# Swap by swap: a nanobody against ribosomal protein eL14

The target is the archaeal large ribosomal subunit protein eL14.

Target sequence: MVKVIDVGRVVVKVLGREAGRKAVVVDIVDENYVVITGPKSLSGVRRRRVNINHIEPTDKKIEIKKGASDEEVLKALEAAGLVEYMKERVKPKLFEITPADVK

Starting nanobody: EVQLVESGGGLVQAGGSLRLFCAASGFSIRRYSFAWLRQAPGKRREWVAYIDNVGETYYADSVRDRFTISRDNAKNTVSLQMNSLKPEDTAIYFCAARGVSFRGGLIYIDSDVHWGQGTQVTVSS

Predicted starting complex, target first:
Amino acid sequence: MVKVIDVGRVVVKVLGREAGRKAVVVDIVDENYVVITGPKSLSGVRRRRVNINHIEPTDKKIEIKKGASDEEVLKALEAAGLVEYMKERVKPKLFEITPADVK
Amino acid sequence: EVQLVESGGGLVQAGGSLRLFCAASGFSIRRYSFAWLRQAPGKRREWVAYIDNVGETYYADSVRDRFTISRDNAKNTVSLQMNSLKPEDTAIYFCAARGVSFRGGLIYIDSDVHWGQGTQVTVSS
């Protein structure tokens, strides 16, 4: 199975002080970096460039244009019914597939 | 055949050091990120250290400033230097790798994670 990081994708930060907080991808900079925002007013994650290995994509996506402002992202999240979802901090997972206990 | 093999585990006195190695075969590690994870008896597996495909590193708070993850793409290996070891560091240590691809302006993350079988680290008090 392949997961996709695209504009409008909801992601979870998996590393650092903000681990477990959610954000939306607003731009794909290159093969290694994207720009995300919570927005800060919602999930506490400010708009910034992040390494793709520091985020995990979810199955949730909103419809926004590349470079959408925090206000536009918030409105799209409200329209999608995801405001409370974005506020919830979750336990981050690194490499979601784990080996079974020894075979 | 794609494999990760850990080595370098063993028994060490508290305050000592060990260096773990993760050797990859059957693929180039260049476009892979790697993590070291550990599982102590009776506990859930936890991440320890992480190195991305461009060489940036991150550590769990419990090992910060004591452990150092590094990669050598030419030798196709990842390593974990563990210093100032404590009895609570006793665990089976696993390396894991996940690939990333970039196509048509989109980023694709492989859900297939490669795991090694683990190497035991035991720290006596």

All structures and binding outcomes here are computed predictions, not measurements.

## Round 1

The binder's Asp52 hydrogen-bonds to target Asn51, and its Phe102 rests against target Asp30 and Glu31. What does D52E+F102W do to binding?

It greatly impairs predicted binding, leaving no reliable pose. Either larger side chain may fit poorly.

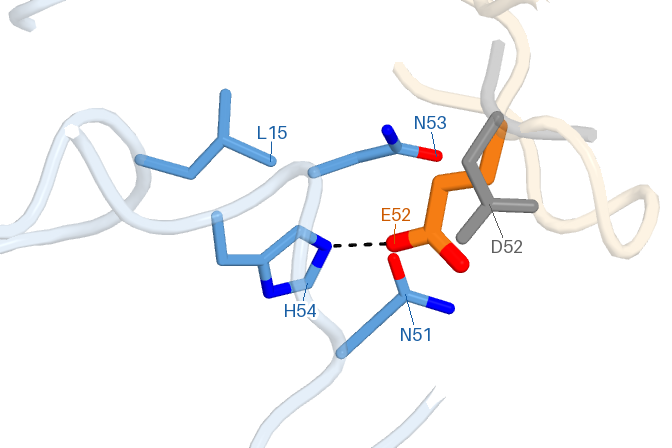
D52E is shown with the old side chain gray, the new one orange, and target Leu15, Asn51, Asn53 and His54 blue. Here and below, any dashes link polar atoms that lie close in one sampled model; the text follows the consensus of the predictions, so the two can differ.

## Round 2

Binder Ser33 grazes target Asn53 and Phe95, while binder Tyr58 lies against target Leu15 and hydrogen-bonds to His54. Does S33G+Y58E sacrifice binding strength?

Yes, predicted strength falls. Gly33 only brushes target Asn53, and Glu58 scarcely reaches target Leu15 and Gly16. Losing the tyrosine ring is a plausible cause, though glycine may contribute.

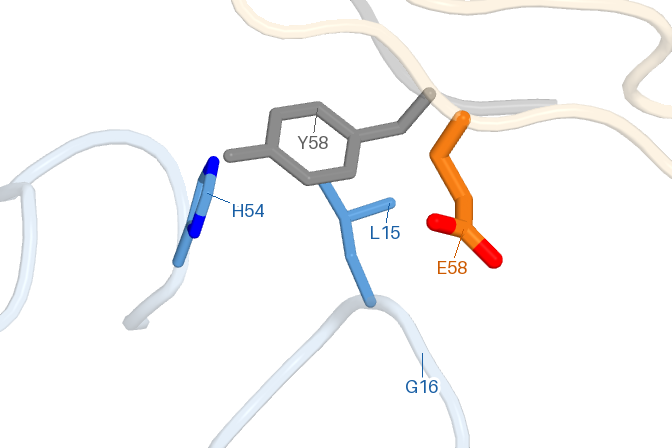
Y58E is shown with target Leu15, Gly16 and His54.

## Round 3

Binder Ala96, at the base of CDR3, touches target Phe95. Is binding up, down or flat after A96V?

Predicted binding is far down, with no dependable placement of the binder. The space beside target Phe95 probably fits a methyl group but not a branched side chain.

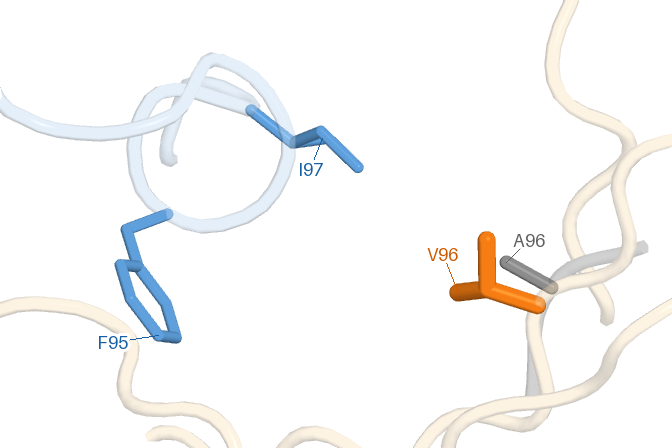
A96V appears beside target Phe95 and Ile97.

## Round 4

Binder Tyr50 contacts target Leu15, Leu94 and Phe95 and hydrogen-bonds to target Asn53. Binder Arg98 forms a salt bridge with target Glu56 and leans on Phe95. How does Y50I+R98H affect binding?

It severely impairs modelled binding, and no convincing complex emerges. Isoleucine lacks tyrosine's ring, and histidine is shorter than arginine and mostly neutral, so either could loosen the hold on target Phe95.

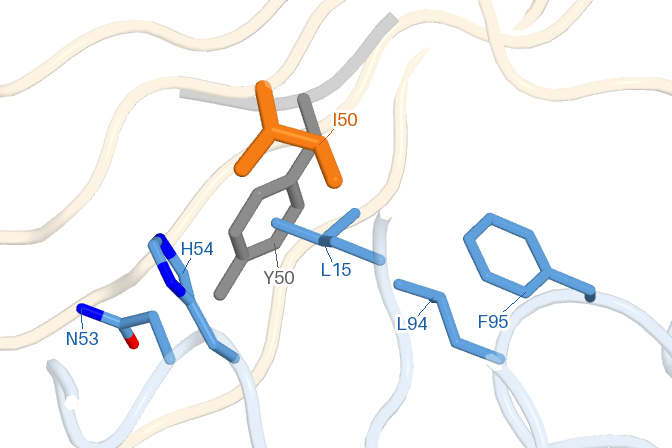
Y50I is drawn with target Leu15, Asn53, Leu94 and Phe95.

## Round 5

Binder Tyr50 hydrogen-bonds to target Asn53, and binder Tyr108 covers target Val2 and Val4. Does Y50F+Y108H cost binding strength?

Yes, computed strength drops, and the pose becomes uncertain. The missing hydroxyl at position 50 may matter, or histidine may be too polar for the target's valines.

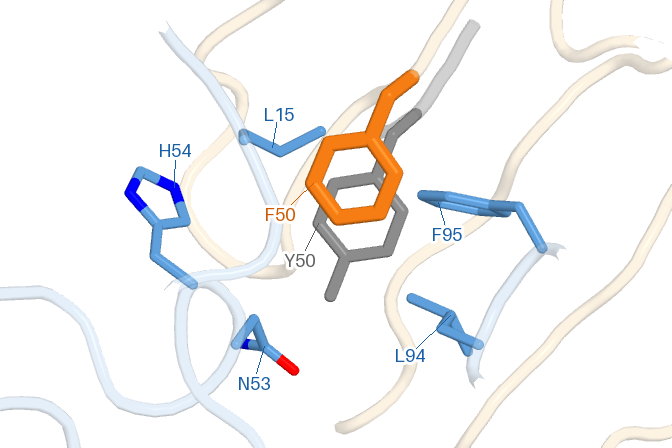
Y50F is drawn with target Leu15, Asn53, Leu94 and Phe95.

## Round 6

Binder Arg98 pairs with target Glu56 and lies along Phe95. Up, down or flat: where does R98Y alone take binding?

Sharply down, in the prediction, with no trustworthy pose. Tyrosine cannot replace the salt bridge, which suggests that arginine's charge or flexible reach matters here.

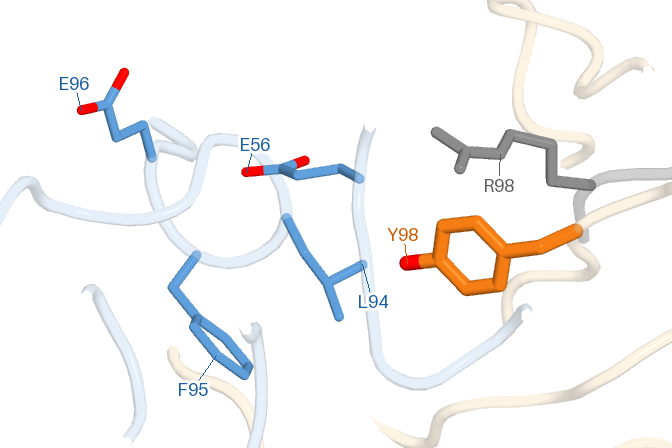
R98Y appears with target Glu56, Leu94, Phe95 and Glu96.

## Round 7

In CDR2, Asp52 hydrogen-bonds to target Asn51, and Tyr58 to target His54. What does D52E+Y58L do to binding?

It impairs predicted binding, and the new contacts cannot be placed. Glutamate may overshoot aspartate's partner, while leucine's side chain offers no hydrogen bond.

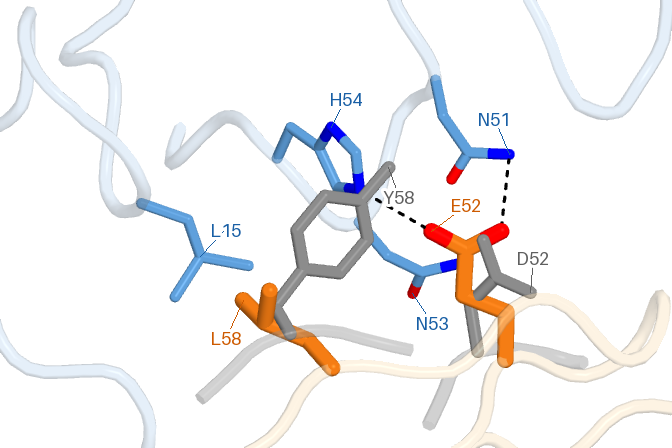
D52E+Y58L is shown with target Leu15, Asn51, Asn53 and His54.

## Round 8

Binder Phe34 only skims target Phe95, as binder Gly105 does target Ile28. Does F34L+G105Y sacrifice binding strength?

Yes, much of the expected strength goes, along with any clear pose. Such faint contacts do not explain this. The nanobody may need Phe34 in its core or glycine's flexibility in CDR3.

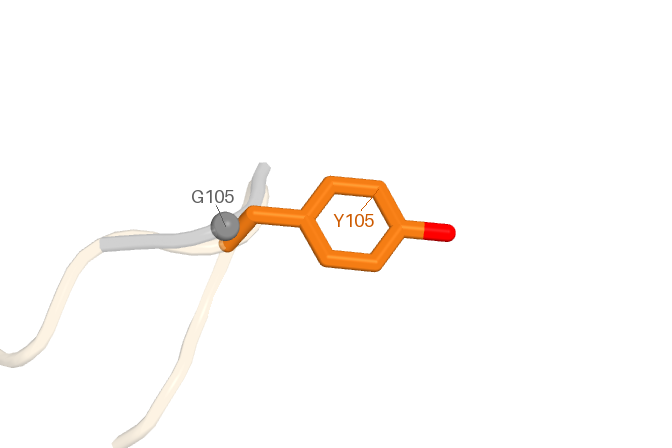
G105Y is shown with no target residue near enough to draw.

## Round 9

Binder Asp52 meets target Asn51 and Asn53. Binder Ile109 pairs backbones with target Lys3 and touches Ile5 and Pro57. Is binding up, down or flat after D52S+I109Y?

Modelled binding is far down, with no settled arrangement. Serine may be too short, or tyrosine's hydroxyl awkward to bury; this round cannot separate them.

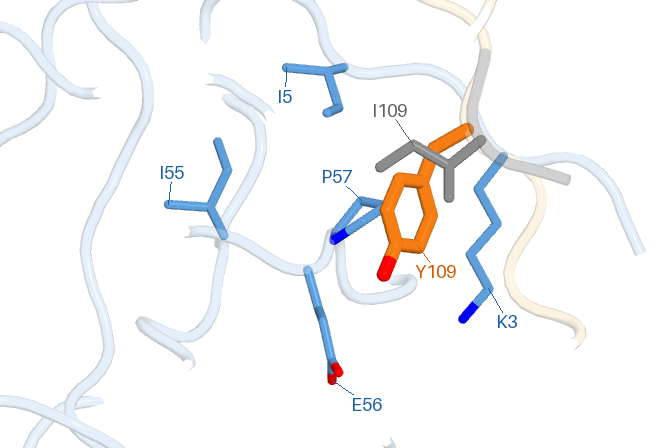
I109Y appears with target Lys3, Ile5, Glu56 and Pro57.

## Round 10

Binder Ile107 pairs backbones with target Ile5 and nestles among target Ile5, Ile28 and Ile52. What does I107L do to binding?

It enhances predicted binding and is carried forward. Leu107 keeps the backbone bond while its side chain meets target Ile28, Glu31 and Ile52. Binder Asn53 gains a hydrogen bond to target Asn51 and binder Val54 reaches target Asn32, though binder Tyr58 loses its bond to target His54. Leucine's different branching may let the nanobody seat more comfortably.

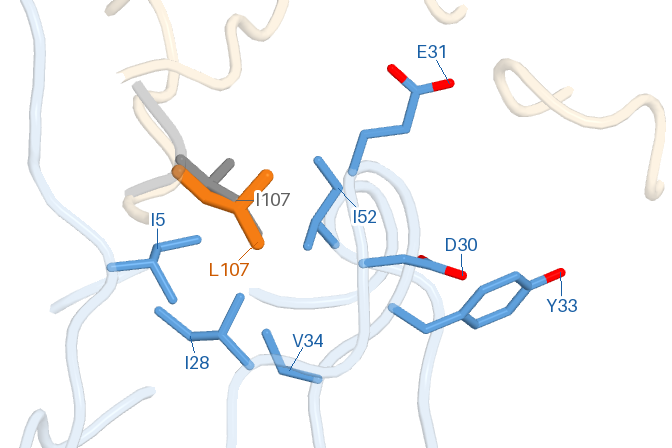
I107L is drawn with target Ile5, Ile28, Glu31 and Ile52.

## Round 11

In the best design so far, Asp52 sits against target Asn51 and Asn53 and hydrogen-bonds to His54. Does D52S give up binding strength?

Yes, predicted strength falls steeply, and no credible pose remains. This polar patch seems to need aspartate's reach or charge, so the same swap could account for round 9.

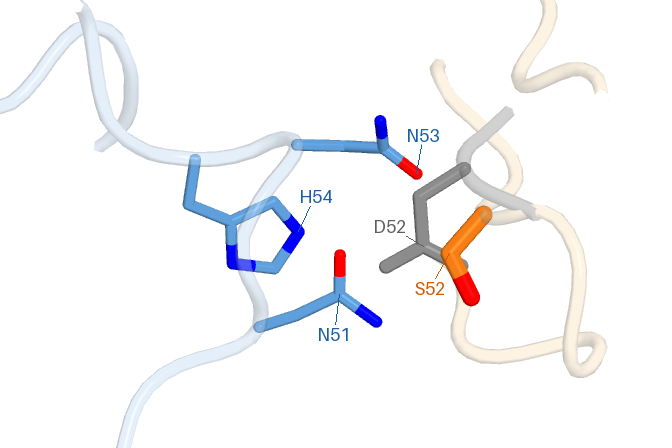
D52S appears beside target Asn51, Asn53 and His54.

## Round 12

Binder Val100 touches target Ile52, while binder Ile109 touches target Ile5 and pairs backbones with Lys3. Up, down or flat: where does V100Y+I109F take binding?

Up, by prediction, and both swaps are kept. Tyr100 spans target Ile5, Ile52 and Pro57 and hydrogen-bonds to the target backbone at Ile52 and Ile55. Phe109 retains the backbone pairing and lies against target Lys3, Glu56 and Pro57. The rings probably cover this largely nonpolar surface more fully, though neither earns sole credit.

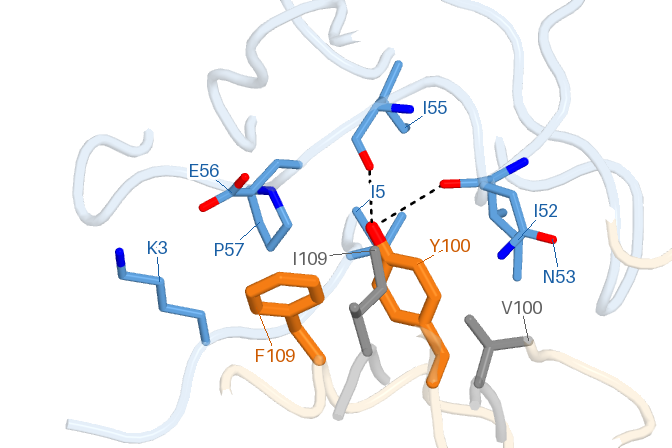
V100Y+I109F is shown with target Lys3, Ile5, Ile52, Ile55, Glu56 and Pro57.

## Round 13

Binder Phe34 hardly reaches target Phe95, while binder Asn53 hydrogen-bonds to the target's Asn32, Asn51 and Asn53. How does F34V+N53F change binding?

It badly impairs computed binding, leaving the pose unresolved. A phenyl ring cannot supply asparagine's hydrogen bonds, and valine may underfill the nanobody's core; either could be responsible.

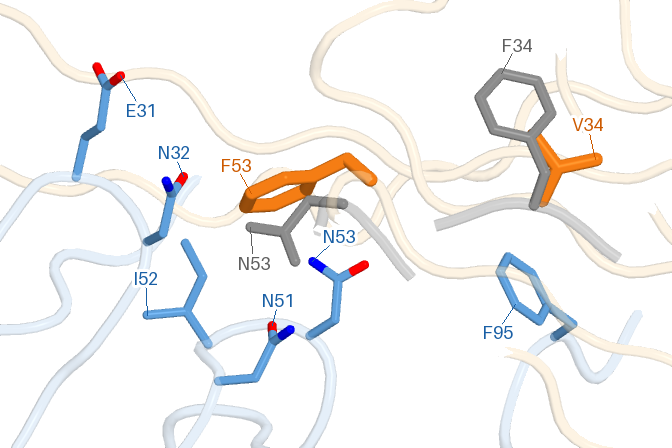
F34V+N53F appears with target Asn32, Asn51, Asn53 and Phe95.

## Round 14

Binder Ser33 touches target Asn53 and hydrogen-bonds to it through the backbone, while binder Phe102 rests on target Glu31. Does S33L+F102K sacrifice binding strength?

No, predicted strength improves, and both swaps join the best design so far. Leu33 keeps the backbone bond and adds contact with target Leu15, Leu94 and Phe95. Lys102 forms a salt bridge with target Glu31. Filling a hydrophobic gap and matching a charge may each help.

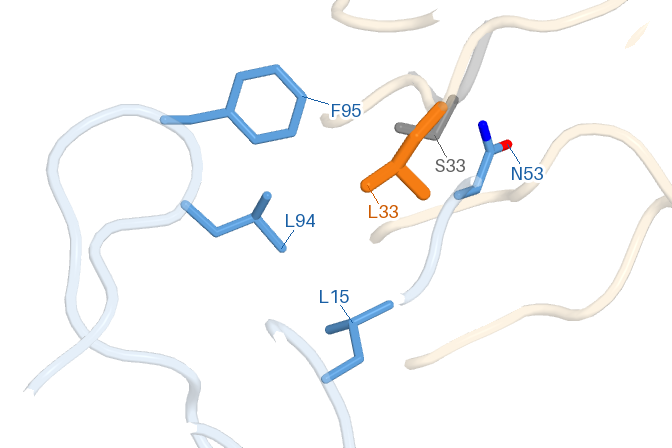
S33L is drawn with target Leu15, Asn53, Leu94 and Phe95.

## Round 15

Binder Lys102 pairs with the negative charge of target Glu31. Is binding up, down or flat after K102P?

Expected binding is far down. Pro102 makes no lasting target contact, binder Tyr100 loses its bond to target Ile52's backbone, and binder Leu37 leaves target Ile97. Besides removing the salt bridge, proline may distort CDR3.

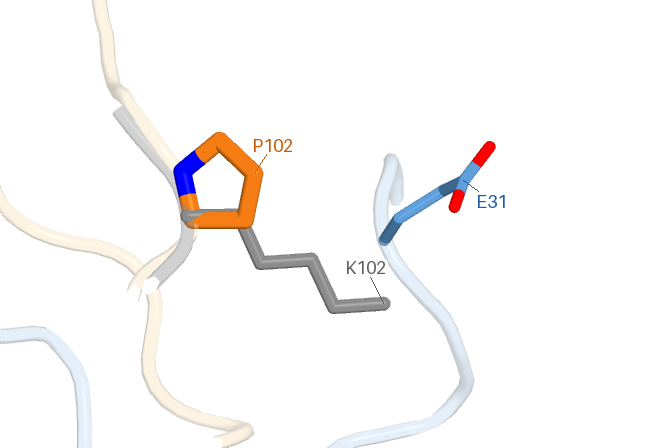
K102P appears with target Glu31.

## Round 16

Binder Tyr32, in CDR1, makes only glancing contact with target Asn53. What does Y32W do to binding?

It impairs predicted binding. Trp32 still only brushes that residue, while binder Leu33 loses target Leu15 and binder Leu107 no longer fits snugly against target Ile5 and Ile52. The bulkier ring may shift the neighbouring loops.

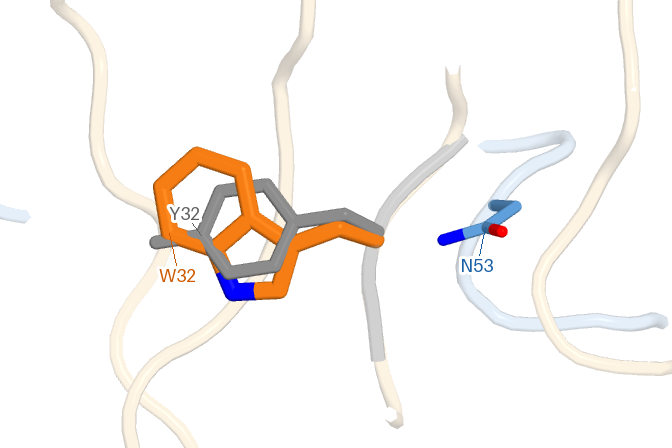
Y32W is shown with target Asn53.

## Round 17

Binder Tyr100 covers target Ile5, Ile52 and Pro57 and hydrogen-bonds to the target backbone. Does Y100F cost binding strength?

No, modelled strength is roughly preserved, though without a gain Tyr100 stays. Phe100 covers the same residues without the hydrogen bonds, and binder Leu33 slips from target Leu15. The ring apparently matters more than its hydroxyl.

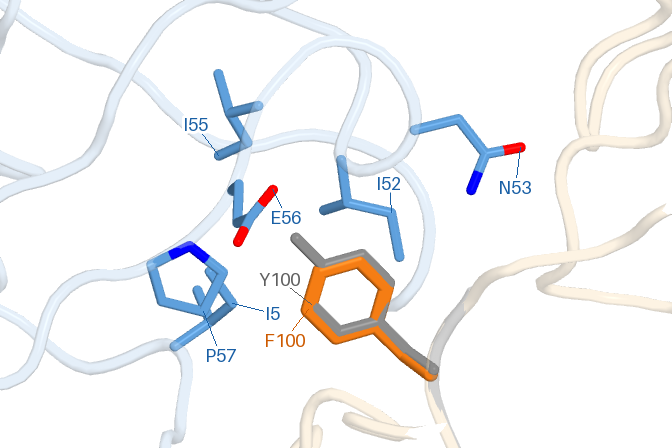
Y100F is drawn with target Ile5, Ile52, Ile55 and Pro57.

## The final design and its lessons

The overall best carries S33L+V100Y+F102K+I107L+I109F and is predicted to bind far better than the starting nanobody.

Final sequence: EVQLVESGGGLVQAGGSLRLFCAASGFSIRRYLFAWLRQAPGKRREWVAYIDNVGETYYADSVRDRFTISRDNAKNTVSLQMNSLKPEDTAIYFCAARGYSKRGGLLYFDSDVHWGQGTQVTVSS

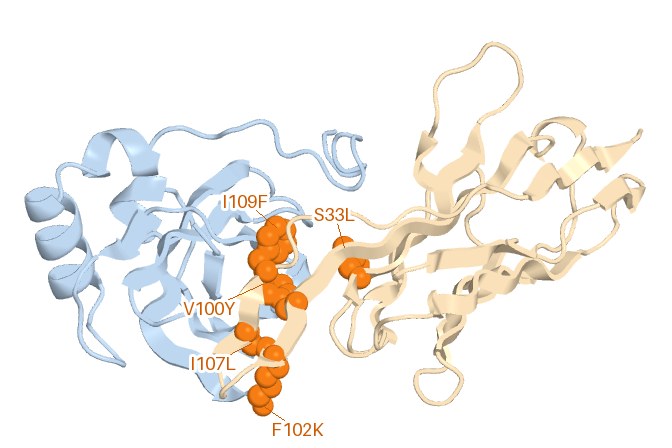
The final complex shows the target in pale blue, the binder in pale orange and the changed side chains as orange spheres.

The predictions favor a hydrophobic cradle around target Phe95, including binder Leu33, Tyr50 and a small Ala96, with Arg98 also reaching target Glu56. Along the target's Lys3 to Ile5 strand, they favor CDR3 backbone pairing and leucine at binder position 107. Aromatic rings at 100 and 109 help as a pair, with tyrosine or phenylalanine serving at 100. Lysine at 102, introduced together with Leu33, complements target Glu31.

Opposite the target's polar Asn32, Asn51 and His54, the predictions favor keeping binder Asp52 and, less certainly, binder Asn53 and Tyr58. In the binder, they argue against serine at 52, valine at 96, tyrosine at 98, proline at 102 and tryptophan at 32.